User: A lone alanine, surrounded by lysines and glutamines, sits on a helix at the binding site of the flagellar protein FliL from Chromobacteriaceae. My starting design against this target is an 81-residue minibinder.

Target: MQQKPKKKHEGPPIFEKMDTFVVNLAGNDGSLLQIDMQAELGDEEAKKKFADYAPKVRSAVILLLSSKTAAEVSTAEGKVKLKAQVKQIINEAMDAGEEPVVESVLFTSFIIQKQ

Starting binder: HIYERIIARLSRRIRAYRRRLRAILAEIRRIYAKGQPLSPADEARTNSLYLRLSRVDDRIYFLRRLRRRYYRLLEEAEAAA

Co-folded model of the target and the binder:
């Protein structure tokens, strides 16, 4: 028997812009990372949970970004890894179960400035 | 309705890929549980695992887009009935 979600109808994706992150990178070289990102949410319930957890999410992302060196995140592979790690940390901060609340993360600006 | 069957099949595939994601994440967590800094071998392993995770995520994204299309078709068919 095919089952439809009781109240859920997958509509267009919802993208929520996160306030800009500016963090000091690890490696003690004075490098700053300025990053803009958006979170993809599957429905309005996910959007509400994302908003409810916003401070915890932001704190977790800041800690993750601050643990990175400029070298780690400068390569294309490094950015792919970072995107996966950001998605992982956000969903963990939100106590997501077997299914993610945040479906994907998009980096819309990614600037490393050496001081 | 045919669209309902297609949606169910896509949902099953998405759940299977999400199980794969969880398995990859569990392996990454196990590696980090050994302590940091990671050995060079463990670091290379986690890099590979995160790249695999990204590819599985891309597959899920594609399947979700396809499923959204069939949800729209189903809505249109039900509204017309």

How do they meet?

Model: All structures and binding effects here are computed predictions, not experimental findings. Two binder helices lie across the target's helical stretch around that alanine, A84, and reach an acidic patch including E40, E99 and E103. Each mutant is built on and compared with the current lead, initially the starting design.

User: Take R to K at position 18 with D to Y at position 57. The binder's R18 forms salt bridges with target E99 and E103 and touches P100, while its D57 pairs with target K87. What's the predicted effect on binding?

Model: Strongly negative. The mutant has no reliable placement on the target. Tyrosine cannot form the salt bridge with K87, and lysine has shorter reach than arginine, but either substitution could be responsible.

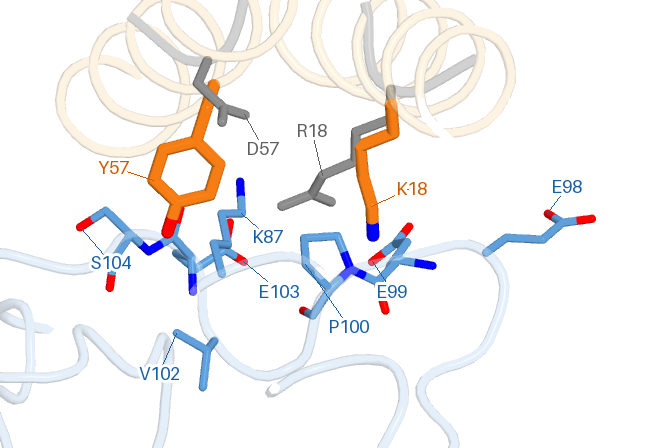
R to K at position 18 and D to Y at position 57, overlaid on the earlier pose near target K87, E99 and E103, with old side chains gray, new ones orange and target residues blue. These views use one predicted model apiece and draw its polar contacts as dashes; the description keeps to bonds found in a majority of the models.

User: Next is R to E at position 22 with D to E at position 57. R22 lies against target E98 and hydrogen-bonds to its backbone; D57 pairs with K87. Is the prediction better, worse or a tie?

Model: Much worse, with no dependable pose. Position 57 keeps its charge, whereas position 22 turns negative beside a target glutamate. Repulsion is plausible, though the longer side chain at 57 may also matter.

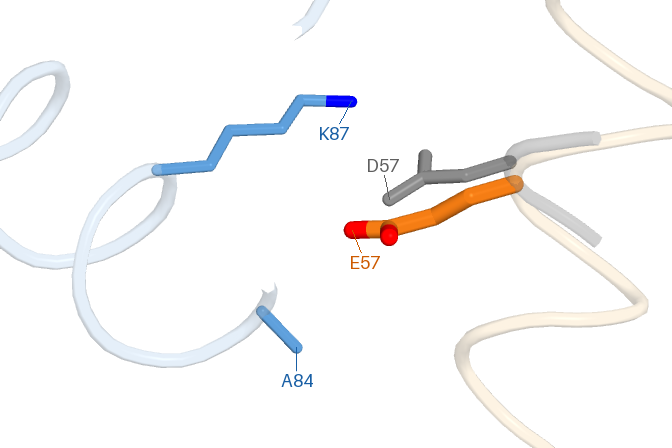
D to E at position 57, with target A84 and K87.

User: Y50 rests on target K81, A84 and Q85 and hydrogen-bonds to Q85 and Q88. Is predicted binding gained or reduced with Y to W at position 50?

Model: Gained, and this becomes the current lead. W50 gives up the hydrogen bonds but covers all four residues, probably because its broad ring fits the space over the small alanine. The pose also shifts: binder Y61 now meets target E40 and S104, while R18 loses its salt bridge to E103, and R64 and R68 lose theirs to E40.

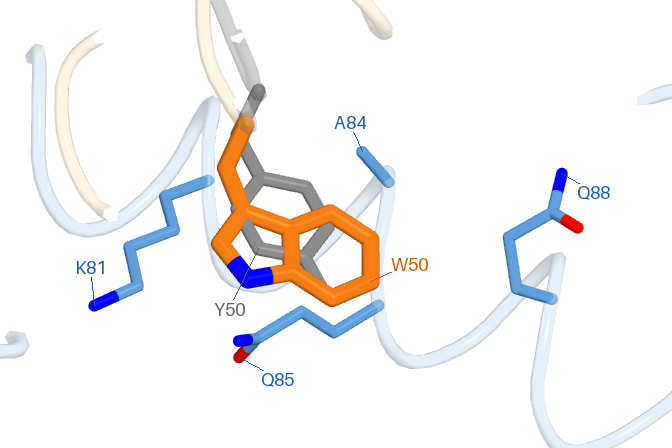
Y to W at position 50, with target K81, A84, Q85 and Q88.

User: Now R22 pairs with target E98, and R64 pairs with E99 and E103 and touches P100. Is binding lost with R to H at position 22 plus R to Q at position 64?

Model: Yes, it's predicted to decline. H22 only grazes E98, and Q64 hardly reaches E103. Removing both positive charges from this acidic area may explain it, but their shares cannot be separated.

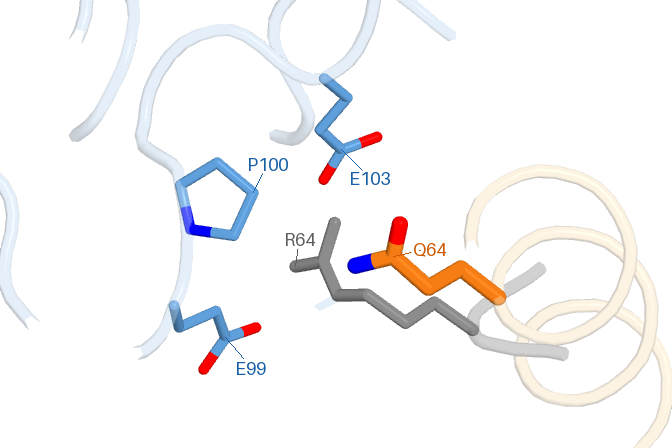
R to Q at position 64, with target E99, P100 and E103.

User: What's the effect of W to E at position 50 with R to Y at position 64? W50 covers the target's A84 patch, and R64 bridges to E99 and E103.

Model: Strongly negative in the prediction, which finds no trustworthy pose. Glutamate offers little of tryptophan's flat, nonpolar surface, making it a likely cause, although the other substitution could contribute.

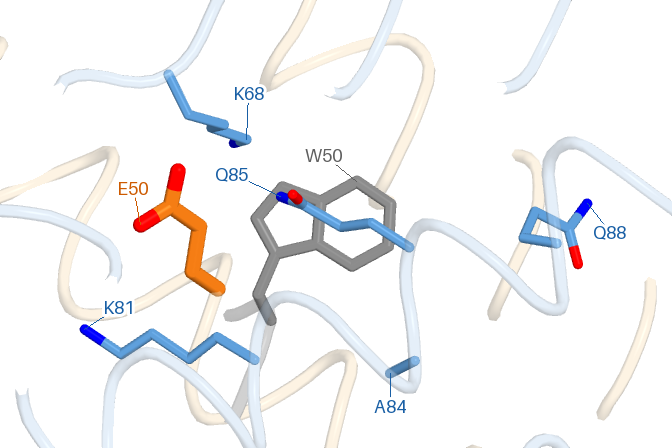
W to E at position 50, with target K81, A84, Q85 and Q88.

User: L51 nestles against target E77 and V80, while D58 has no consistent target contact. How would you tag L to F at position 51 with D to Y at position 58?

Model: Far worse, as modelled. F51 only brushes V80, Y58 finds no steady partner, and binder L25 loses contact with target Q88. A rigid ring may fit poorly where leucine sits, but neither substitution is isolated here.

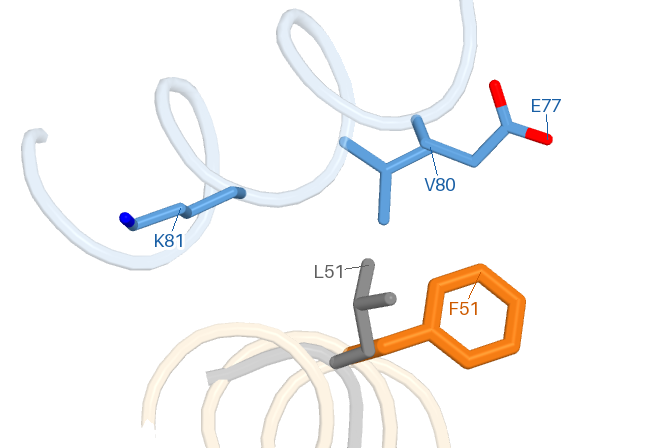
L to F at position 51, with target E77, V80 and K81.

User: L25 leans on target Q88. Is binding gained or reduced with L to R at position 25?

Model: A gain is predicted, so R25 joins W50 in the current lead. The arginine hydrogen-bonds to Q88, suggesting that this target amide suits a long polar partner. The gain comes despite lost packing between binder D57 and target K87, and between binder R64 and target E103.

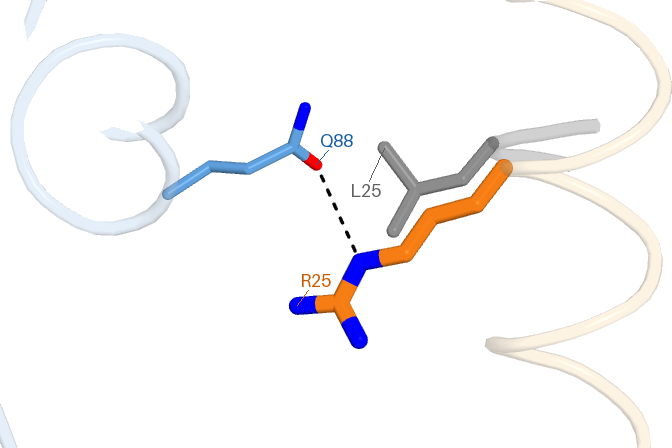
L to R at position 25, with target Q88.

User: Y71 lies against P5, near the start of the target chain. Is binding lost with Y to E at position 71?

Model: No, it's predicted to be preserved, and the current lead stays. E71 makes only a glancing contact with target H9. The ring's contact with this probably flexible loop seems to add little.

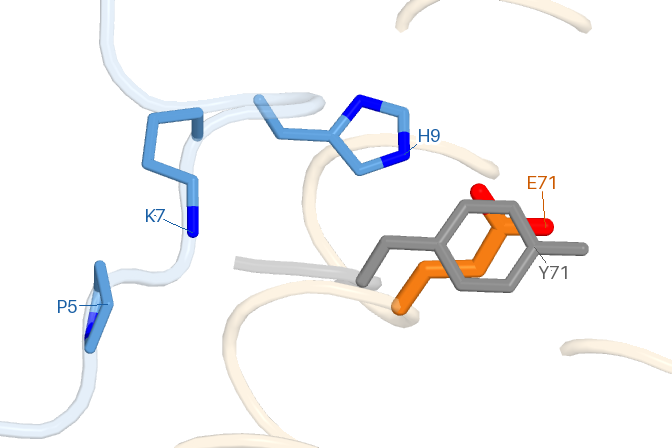
Y to E at position 71, with target P5, K7 and H9.

User: R64 still pairs with target E99 and E103 and touches P100. What's the expected effect of R to D at position 64?

Model: Neutral, so it isn't kept. D64 sits near the like charges of E99 and E103, and binder E43 approaches target E72. However, binder R65 picks up a salt bridge with E103, and Y71 meets target K7. The neighboring arginine may compensate, which would make R64 more dispensable than its contacts suggest.

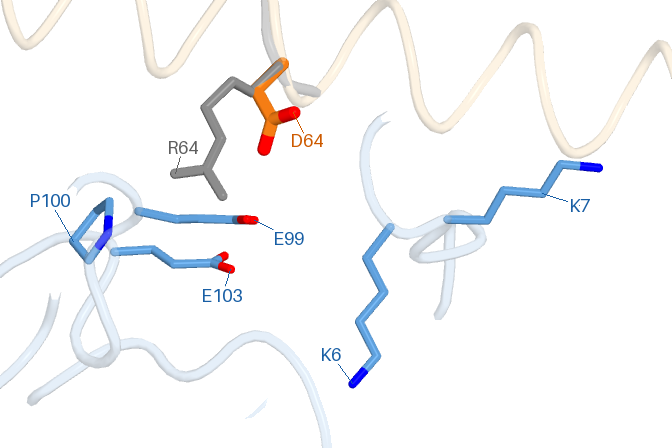
R to D at position 64, with target E99, P100 and E103.

User: R68 forms a salt bridge with target E103. Better, worse or tie for R to K at position 68?

Model: A predicted tie, leaving the current lead in place. K68 settles against target H9 instead. Since binder R64 also serves E103, this particular bridge may be redundant.

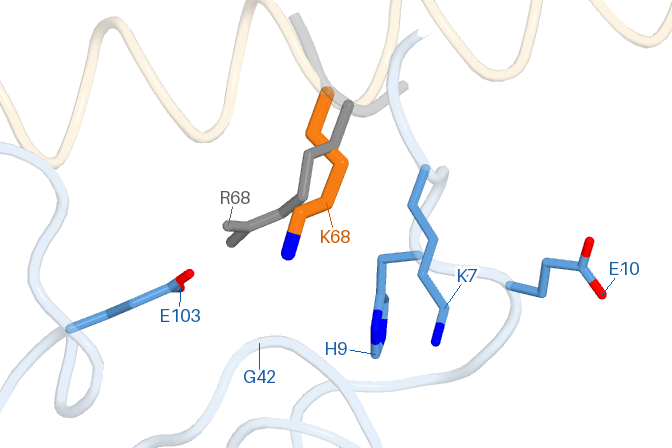
R to K at position 68, with target H9, E10 and E103.

User: Consider R to Y at position 18 with R to T at position 64. R18 pairs with target E99, and R64 with E99 and E103. Is binding gained or reduced?

Model: Gained, according to the prediction, and both substitutions enter the current lead. Y18 lies along target E98 and E99, while T64 has no lasting target contact. Binder R65 takes up E103, and D57 regains its packing against K87. A ring can cover the carbon portions of glutamates, which may help, but the credit belongs to the pair.

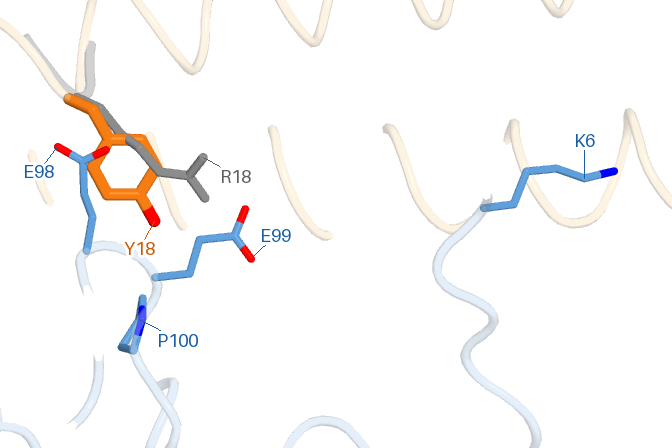
R to Y at position 18, with target E98, E99 and P100.

User: Binder E78 has no regular contact with the target. Is binding lost with E to Q at position 78?

Model: No, predicted binding holds, and the current lead is unchanged. Q78 finds no partner either, so removing the charge apparently matters little here.

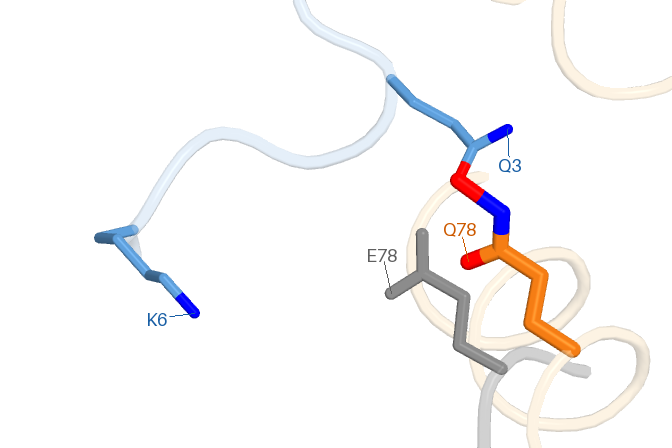
E to Q at position 78, with target Q3 and K6.

User: Y18 rests on target E98 and E99, and R65 bridges to E40 and E103. What's the effect of Y to H at position 18 with R to M at position 65?

Model: The predicted effect is sharply negative. H18 just skims E99 and P100, and M65 scarcely meets E40 and E103. The smaller ring covers less, and uncharged methionine cannot form salt bridges; either loss or both could account for the drop.

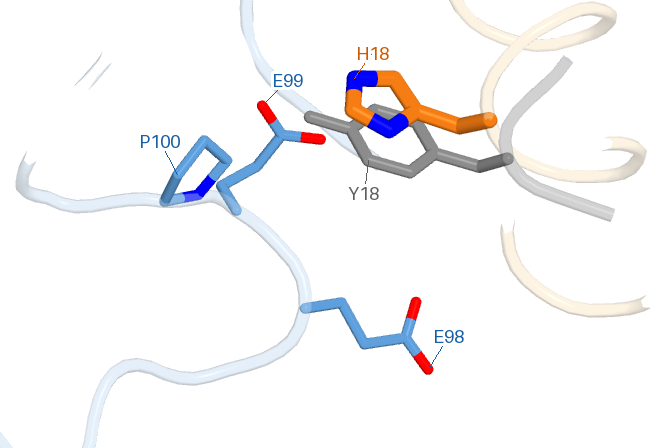
Y to H at position 18, with target E98, E99 and P100.

User: How would you tag E to R at position 78, where the glutamate has no steady partner?

Model: As a predicted tie, so E78 stays. Arginine makes no persistent contact either. With negative, neutral and positive side chains faring alike, the position probably lies outside the working interface.

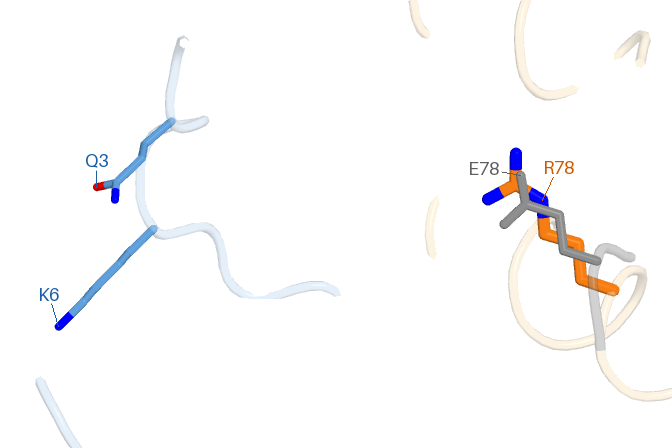
E to R at position 78, with target Q3 and K6.

User: Y61 hydrogen-bonds to target E40 and presses against E40, E103 and S104. Is binding gained or reduced with Y to H at position 61?

Model: Neither; it's about unchanged in the prediction, and Y61 stays. H61 keeps the hydrogen bond to E40 and the contact with E103, though binder R65 loses its bridge to E103. A smaller ring that can still donate a hydrogen bond seems sufficient.

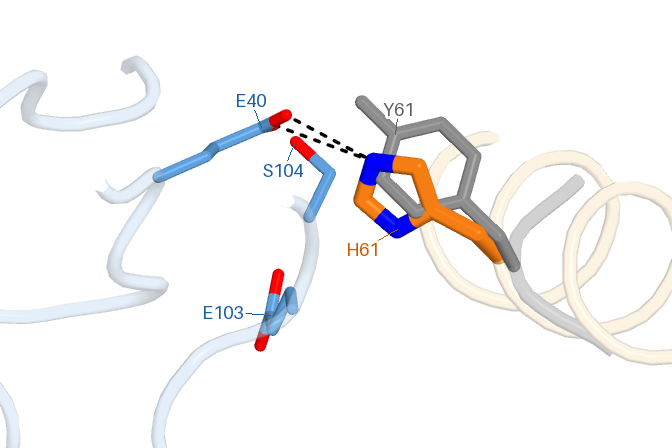
Y to H at position 61, with target E40, E103 and S104.

User: L53 makes only faint contact with target A84 and Q88. Is binding lost with L to Y at position 53?

Model: Yes, predicted binding falls steeply. Y53 touches those residues just as faintly. Binder W50 loses contact with Q88, although R25 now leans on Q88 and Y18 on P100. The added bulk may disturb the neighboring tryptophan, but the contacts don't fully explain so large a drop.

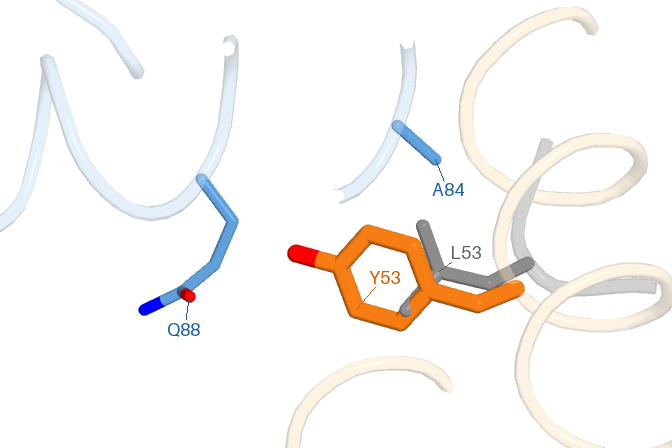
L to Y at position 53, with target A84 and Q88.

User: Y32 grazes target Q85, and D58 has no steady partner. What's the effect of Y to R at position 32 with D to A at position 58?

Model: Strongly negative, as computed. Neither new residue holds a target contact, and the pose moves. Y18 gains contact with P100, but R25 trades its hydrogen bond to Q88 for simple packing, L51 leaves V80, and binder E75 nears the like-charged target E10. One or both original residues may help position the binder's helices.

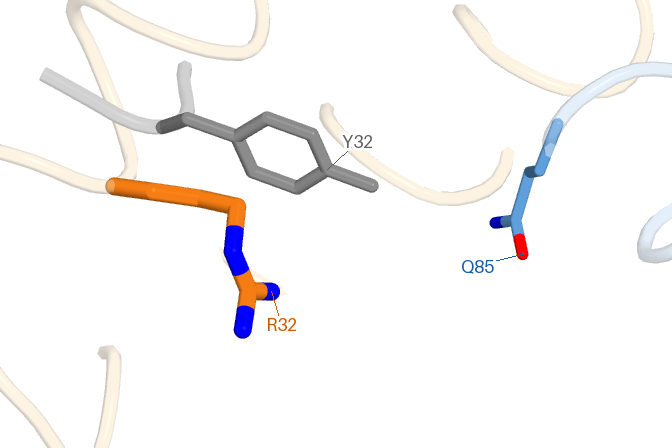
Y to R at position 32, with target Q85.

User: Y18 lies along target E98 and E99, and Y71 now touches target K6. Better, worse or tie for Y to F at position 18 with Y to M at position 71?

Model: Worse in the prediction. F18 keeps both contacts and adds P100, while M71 moves to H9, so the contacts offer no clear explanation. Position 71 tolerates glutamate in an earlier design, hinting that the missing hydroxyl at 18 matters, but that remains an inference.

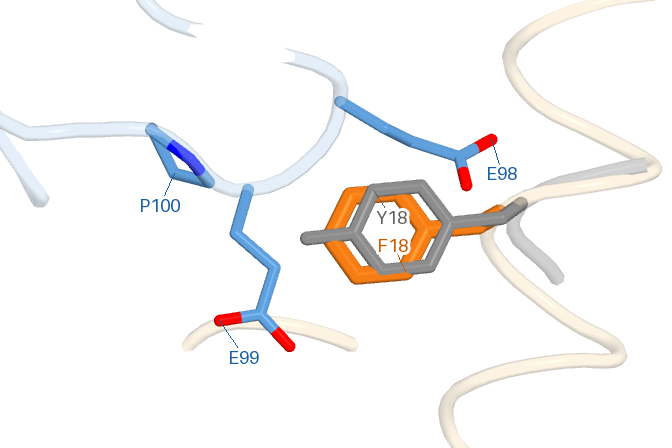
Y to F at position 18, with target E98, E99 and P100.

User: L51 sits against target E77 and V80. Is binding gained or reduced with L to Y at position 51?

Model: Predicted binding is reduced. Y51 loses E77 and hardly reaches V80, just as phenylalanine does. This spot seems to suit a branched aliphatic side chain better than a ring.

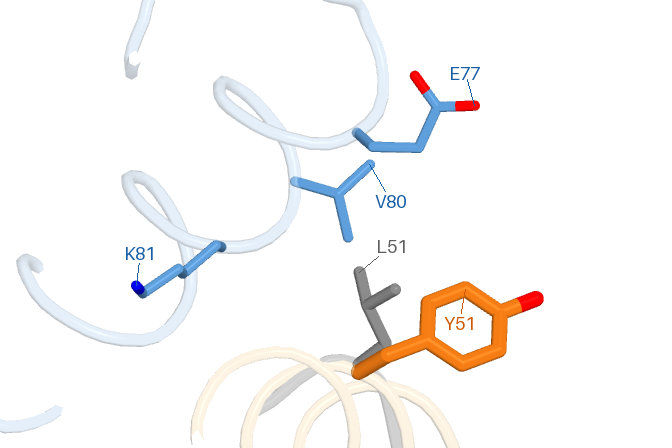
L to Y at position 51, with target E77, V80 and K81.

User: Which design comes out best overall?

Model: The current lead, carrying R to Y at position 18, L to R at position 25, Y to W at position 50 and R to T at position 64. It is predicted to be far better than the start, with a confidently modelled interface.

Final binder: HIYERIIARLSRRIRAYYRRLRAIRAEIRRIYAKGQPLSPADEARTNSLWLRLSRVDDRIYFLTRLRRRYYRLLEEAEAAA

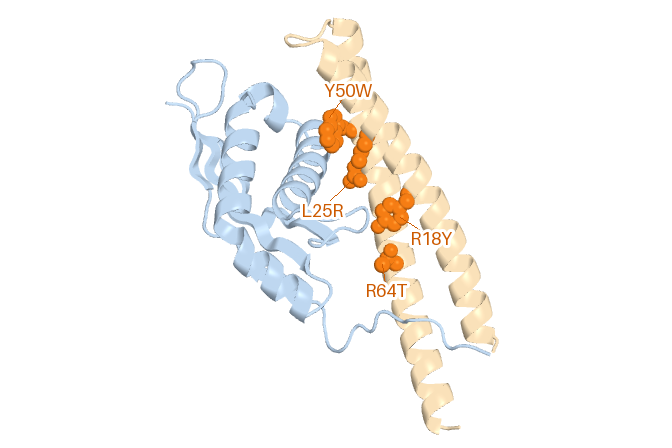
The final complex, with the target pale blue, the binder pale orange and side chains that differ from the start as orange spheres.

User: What does this target want from a binder?

Model: Along the target's helical stretch, the predictions favor tryptophan at binder position 50 over K81, A84, Q85 and Q88, leucine at 51 against E77 and V80, and arginine at 25 hydrogen-bonding to Q88. N47 and D57 supply polar partners for target K81 and K87.

At the acidic patch, they favor tyrosine at 18 together with threonine at 64, arginines at 22 and 65 facing E98 and the E40 and E103 pair, and a hydrogen-bonding ring at 61. The evidence for 18, 22, 57 and 65 comes only from paired substitutions. Positions 68, 71 and 78 tolerate the single substitutions tried.

The predictions argue against aromatic rings at 51 and 53 and, less certainly, against acids at 22 or 50 and changes at 32 or 58, where scant target contact does not guarantee that a residue is free to vary.